# Reshaping a nanobody against a DUF3617 protein

The starting nanobody sits across a loop and the neighbouring helices of its target, a DUF3617 domain-containing protein from Pseudomonadota. CDR1 touches the helices, CDR2 and CDR3 reach both helices and loop, and framework residues lie mainly along the loop. All structures and binding outcomes here come from computation, with nothing measured.

Target: MKHATPTALLCALVAALALPSAQAQSTLVKRKPGLWEVRQTHQSGQVSGQQMPSNKEMEAALATMTPAQRKQVEQTMRERGLGLSQKPGTMRYCLSPQMAERDPLSQPPDPSMKCDHKVDPVSGTEARFSFTCTGDQGAIKGDGRGWDLTAEGYKTSMAMQGTINGEPVSMKMEQSGRWLGSDCKGLKPLSP

Starting nanobody: QVQLVESGGGLVQVGGSLRLSCVVSGSDVGFLLVGWYRQAPGKRREMVADIRYDGSTNYAGSVKGRFTISRDNAKKTSYLQMNNVKPEDTGVYYCRLFFLGFYWGQGTQVTVSS

Numbering runs sequentially along each chain, without an antibody scheme. Each variant is built from, and compared with, the incumbent, the best design so far.

## Around the target loop

Are Phe98Leu and Leu100Arg deleterious to binding? Binder Phe98 packs against target Pro53 and Met58, while Leu100 rests on target Thr76 and hydrogen-bonds through its backbone to Arg80. Yes, the prediction is strongly deleterious, and no reliable pose emerges. Losing the aromatic ring may loosen the packing, or the new arginine may repel target Arg80.

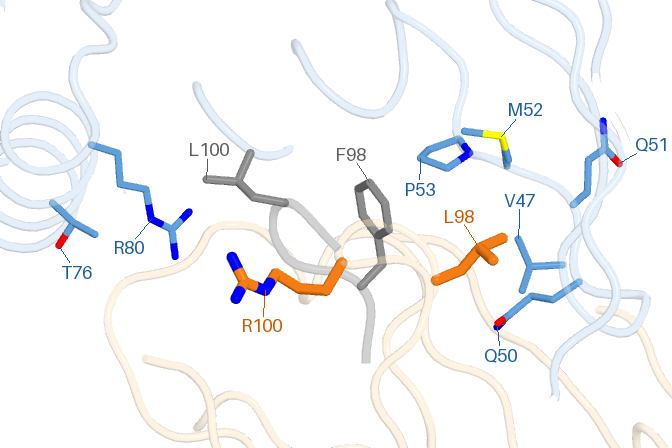
Phe98Leu and Leu100Arg near target Met52, Pro53, Thr76 and Arg80, with old side chains gray, new ones orange and target residues blue. Here and below, any dashes link polar atoms that lie close in one sampled model; the text goes by what most predictions agree on, which may be fewer bonds.

Is the Arg52Pro, Phe102Tyr variant an improvement? Binder Arg52 hydrogen-bonds to the backbone of target Gln51 and Met52 and forms a salt bridge with Glu57; Phe102 lies against target Val47. No, it is a large predicted step backward, with no dependable placement. Proline can supply neither the charge nor those hydrogen bonds, which may matter more than tyrosine's added hydroxyl.

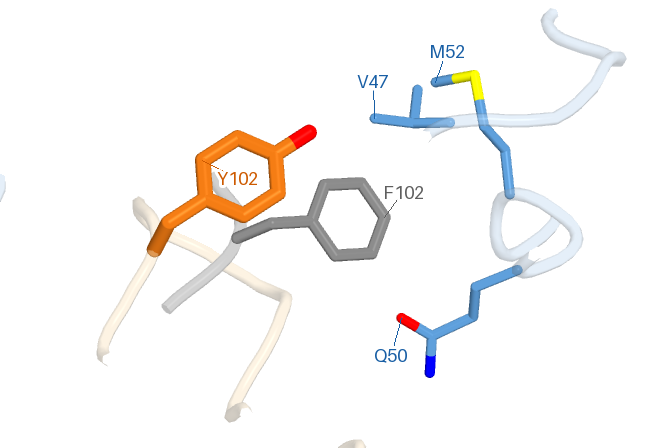
Phe102Tyr beside target Val47, Gln50 and Met52.

Could Asp28Thr with Arg96Thr boost binding? Binder Asp28 touches target Gln69, and Arg96 packs against and hydrogen-bonds to both target Val47, at its backbone, and Gln50. No, predicted binding falls, and the pose becomes uncertain. Threonine at 96 is probably too short to reach the same partners.

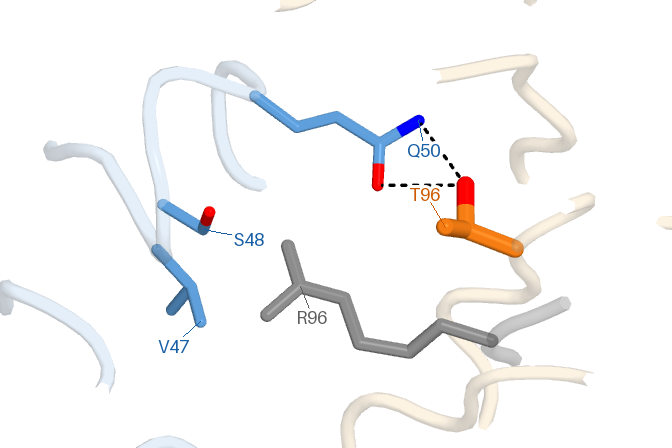
Arg96Thr beside target Val47, Ser48 and Gln50.

## Where loop meets helix

Would Leu33Thr and Tyr53His hurt how the nanobody sticks? Binder Leu33 lies against target Gln50 and Pro53, while Tyr53 covers target Ala60 and Ala61 and hydrogen-bonds to Thr64. Yes, they are predicted to hurt badly, leaving no trustworthy pose. Both bring smaller, more polar side chains to largely nonpolar contacts, so either could be responsible.

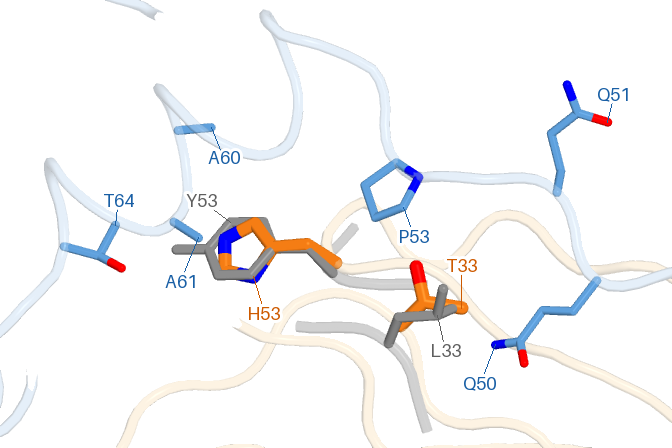
Leu33Thr and Tyr53His near target Gln50, Pro53, Ala60, Ala61 and Thr64.

Is binding better after Arg52Tyr and Tyr53Arg, or not? This swaps the binder residue bonded to the target loop and Glu57 with the one covering target Ala60 and Ala61. It is computed to be much worse, and the placement is unresolved. The composition is unchanged, which suggests that the charge must sit in the right spot.

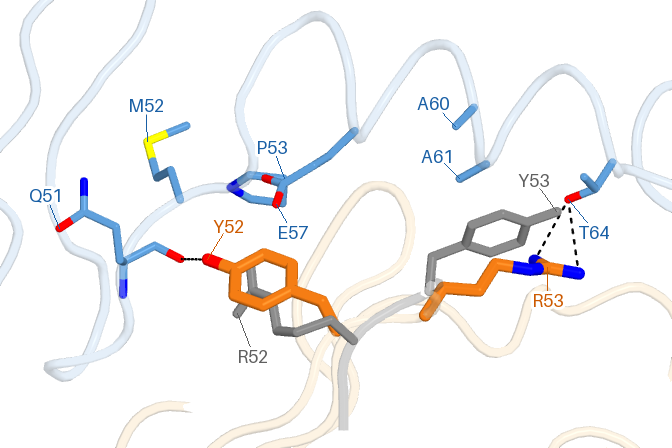
Arg52Tyr and Tyr53Arg near target Gln51, Met52, Glu57, Ala60 and Ala61.

Would Leu32Ile and Tyr53Val make the nanobody worse or better? Binder Leu32 touches target Ala61, beside Tyr53's contacts with target Ala60, Ala61 and Thr64. Better, by prediction, and this variant becomes the incumbent. Ile32 now reaches target Met58 as well as Ala61, and Val53 packs on target Glu57 and both alanines. Binder Asp50 also gains a hydrogen bond to target Gln50. Compact, branched side chains may fit this helix closely enough to outweigh the lost Thr64 bond, though neither change is tested alone.

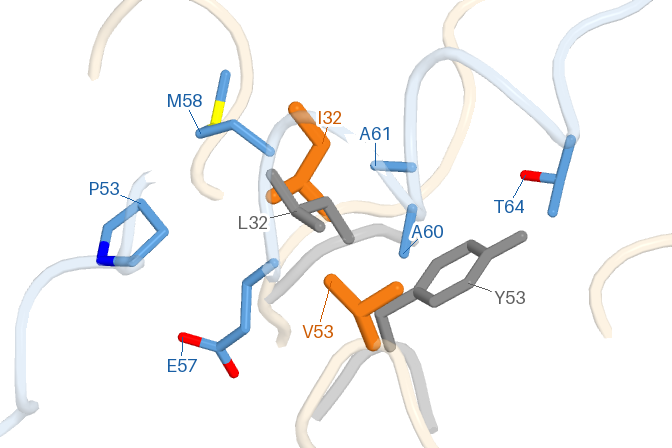
Leu32Ile and Tyr53Val against target Glu57, Met58, Ala60 and Ala61.

## Along CDR1

Are Asp28Lys and Gly35Leu deleterious? In the incumbent, Asp28's backbone hydrogen-bonds to target Gln72, and Gly35 only grazes target Gln50. Yes, severely so in the prediction. The nanobody shifts, with Lys28 just brushing target Gln72, Val73 and Thr76. Leu35 packs on target Gln50, but binder Leu33 loses that contact and Tyr37 lets go of target Ser48. The added bulk at 35 may crowd the loop out of place.

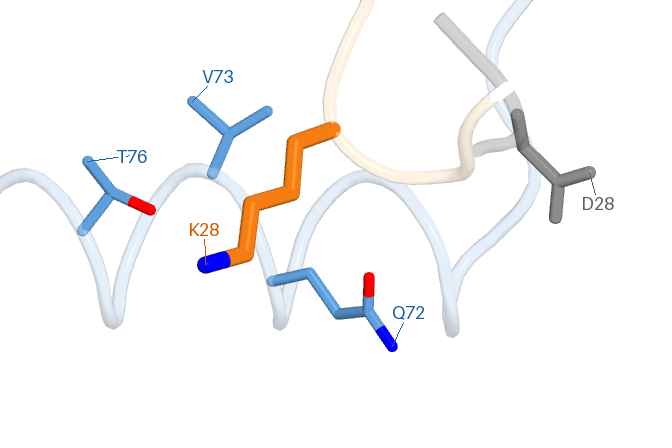
Asp28Lys near target Gln72, Val73 and Thr76, with the old binder laid onto the new pose.

Is the Val29Phe, Leu33Thr variant an improvement? Binder Val29 skims target Gln69 and Gln72, while Leu33 packs on target Gln50 and Pro53. No, it is a major predicted setback, without a credible pose. Leu33Thr has now fared poorly with two different partners, hinting that leucine's nonpolar reach matters.

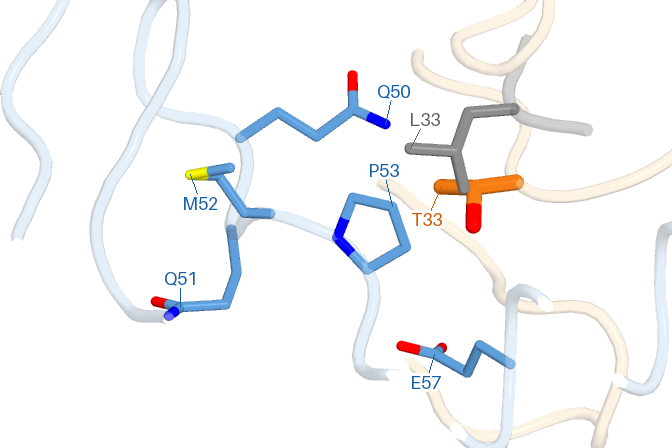
Leu33Thr beside target Gln50, Gln51, Met52 and Pro53.

Could Gly30Val and Phe31Leu boost binding? Binder Gly30 makes only glancing contact with target Gln69, and Phe31 has no lasting contact with the target. Yes, predicted binding rises, and both changes join the incumbent. Val30 packs against target Met65 and Gln69, while Leu31 still finds no steady partner. Binder Asp28 settles against target Ala68, Gln69 and Gln72, although Ser27 loses a hydrogen bond to target Gln72 and Phe99 leaves target Met65. Valine plausibly fills space that glycine leaves empty, but Leu31 could help indirectly by reshaping CDR1.

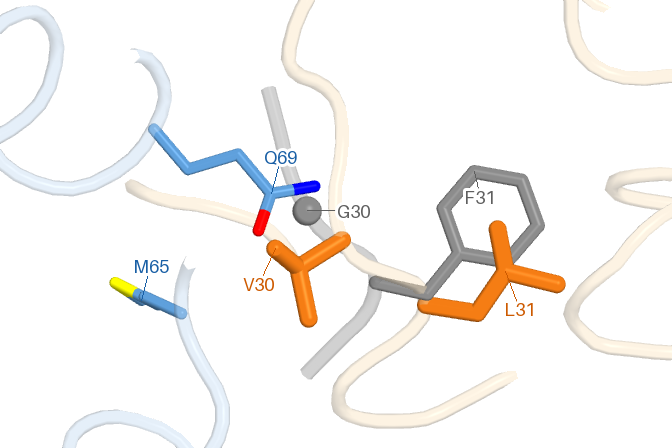
Gly30Val and Phe31Leu with target Met65 and Gln69.

## CDR2, CDR3 and their neighbours

Would Arg52Trp and Phe102Ala hurt? Binder Arg52 still links the target loop's backbone to Glu57, and Phe102 now lies against target Val47 and Met52. Yes, the predicted harm is large, and no convincing pose remains. Tryptophan cannot form the salt bridge and alanine offers little packing surface, so both sites probably suffer.

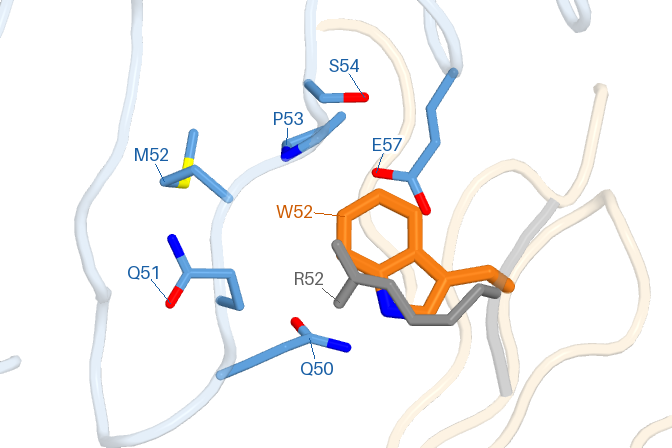
Arg52Trp near target Gln51, Met52 and Glu57, with the variant laid onto the earlier design's pose.

Is binding better after Ile32Ala and Arg52Lys? Binder Ile32 packs on target Met58 and Ala61, and Arg52 bonds to target Gln51, Met52 and Glu57. No, it is modelled as far worse. Lys52 keeps the salt bridge but loses the backbone bonds, and Ala32 scarcely reaches target Ala61. The pose moves: binder Phe99 meets target Leu62, while Asp28 and Val29 lose their hold on target Gln69. Charge alone may not replace arginine's branched hydrogen-bonding tip, though the lost packing at 32 could also explain the drop.

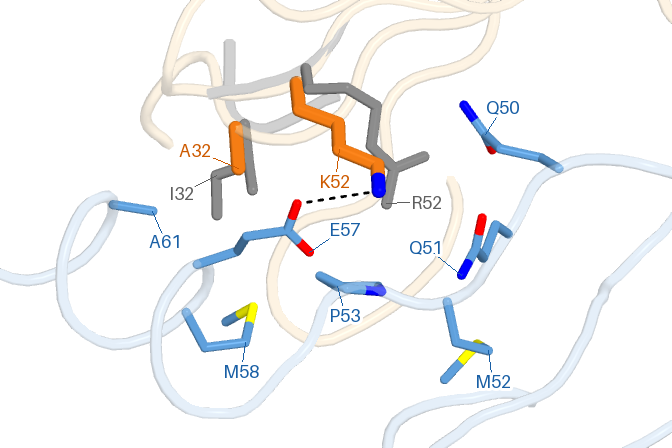
Ile32Ala and Arg52Lys near target Gln51, Met52, Glu57, Met58 and Ala61.

Would Arg52Gln and Leu100Phe make things worse or better? Binder Arg52 holds the target loop and Glu57, while Leu100 packs on target Val73 and Thr76 and bonds through its backbone to Arg80. Much worse, the prediction says, with no clear placement. Glutamine is shorter and uncharged, and phenylalanine may be too bulky against the helix.

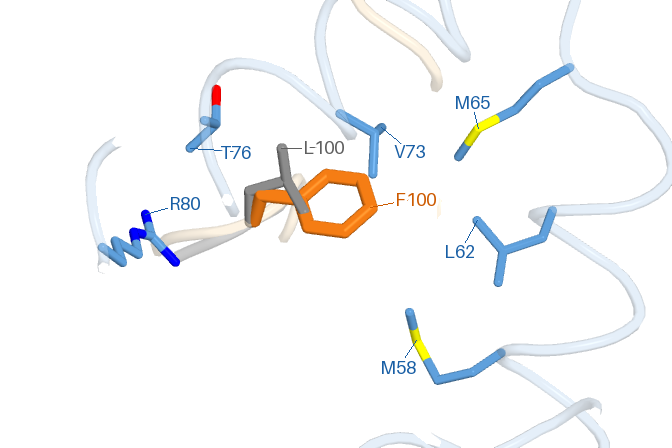
Leu100Phe near target Val73, Thr76 and Arg80, with the variant laid onto the earlier design's pose.

Are Ser27Asp and Arg96Ser deleterious? Binder Ser27 grazes target Gln72; Arg96 hydrogen-bonds to target Val47's backbone and Gln50, and pairs with Glu167. Yes, the computed loss is large. Asp27 remains marginal and Ser96 hardly reaches target Gln50. Binder Arg45 takes up a salt bridge with target Glu167, but Met47 loses its packing on the loop and Asp50 its bond to target Gln50. As with threonine, a short side chain at 96 seems unable to hold this network together.

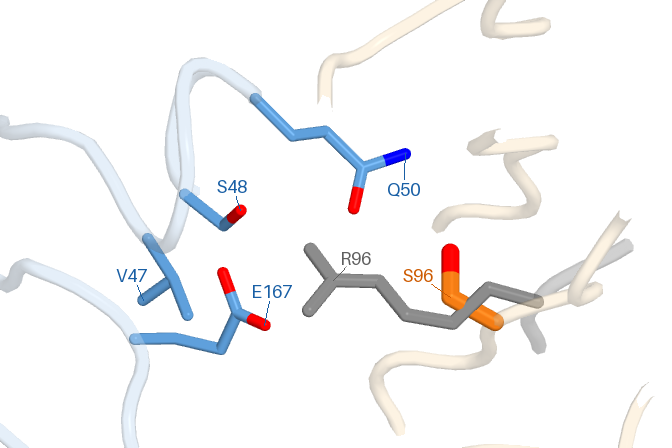
Arg96Ser with target Val47, Ser48, Gln50 and Glu167.

Is the Asp50Ile, Phe99Leu variant an improvement? Binder Asp50 touches and hydrogen-bonds to target Gln50, and Phe99 rests on target Val73. No, it is predicted to fall far behind, and its pose is unreliable. Isoleucine cannot accept that hydrogen bond, and leucine may cover the valine less well.

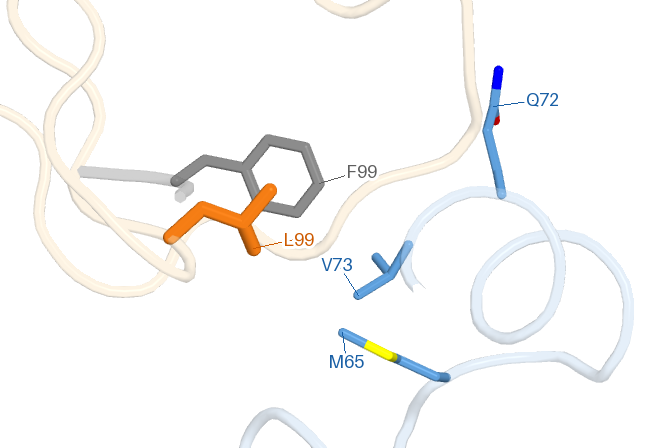
Phe99Leu near target Met65, Gln72 and Val73.

Could Arg52His with Phe99Leu boost binding? Binder Arg52 spans the target loop and Glu57, while Phe99 contacts target Val73. No, predicted binding drops sharply, with no secure pose. Short, mostly neutral histidine is an unlikely substitute for arginine, but Phe99Leu also appears in the previous variant and may share the blame.

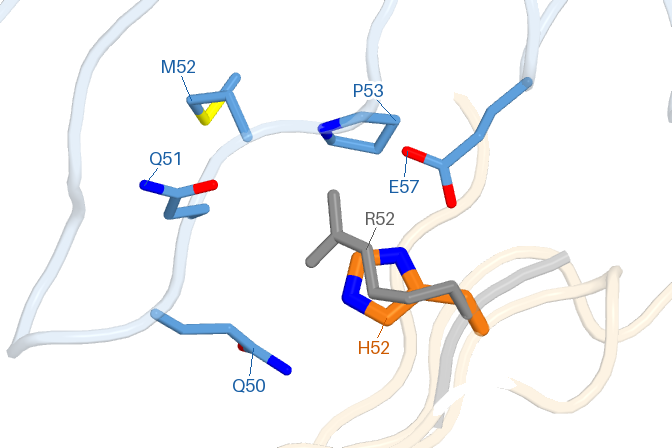
Arg52His near target Gln51, Met52 and Glu57.

## What the target wants

The best design carries Gly30Val, Phe31Leu, Leu32Ile and Tyr53Val. Its predicted binding is far better than the start's, and its modelled interface is moderately confident.

Final nanobody: QVQLVESGGGLVQVGGSLRLSCVVSGSDVVLILVGWYRQAPGKRREMVADIRVDGSTNYAGSVKGRFTISRDNAKKTSYLQMNNVKPEDTGVYYCRLFFLGFYWGQGTQVTVSS

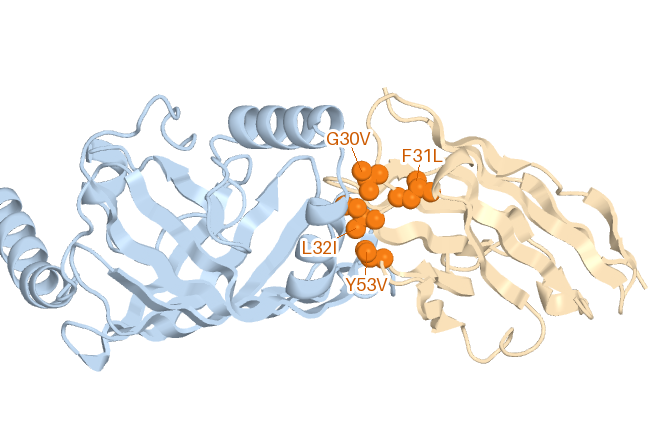
The final complex, with the target pale blue, the binder pale orange and side chains that differ from the start as orange spheres.

The predictions favor compact, branched, nonpolar side chains at binder positions 30, 32 and 53, facing target Met58, Ala61, Met65 and Gln69. At the target loop, they favor arginines at 52 and 96, which bond to its backbone and pair with target Glu57 and Glu167. Binder Tyr37 and Asp50 add hydrogen bonds to target Ser48 and Gln50. Nonpolar packing comes from binder Leu33, Phe98 and Phe102 on the stretch from target Val47 to Pro53, and from Phe99 and Leu100 around target Val73.

The predictions argue against replacing either arginine, adding bulk at 35, trimming the packing at 32, 33, 98, 99 or 102, or putting a charge or a ring at 100. Because every change is tested in a pair, these preferences for single positions remain inferences.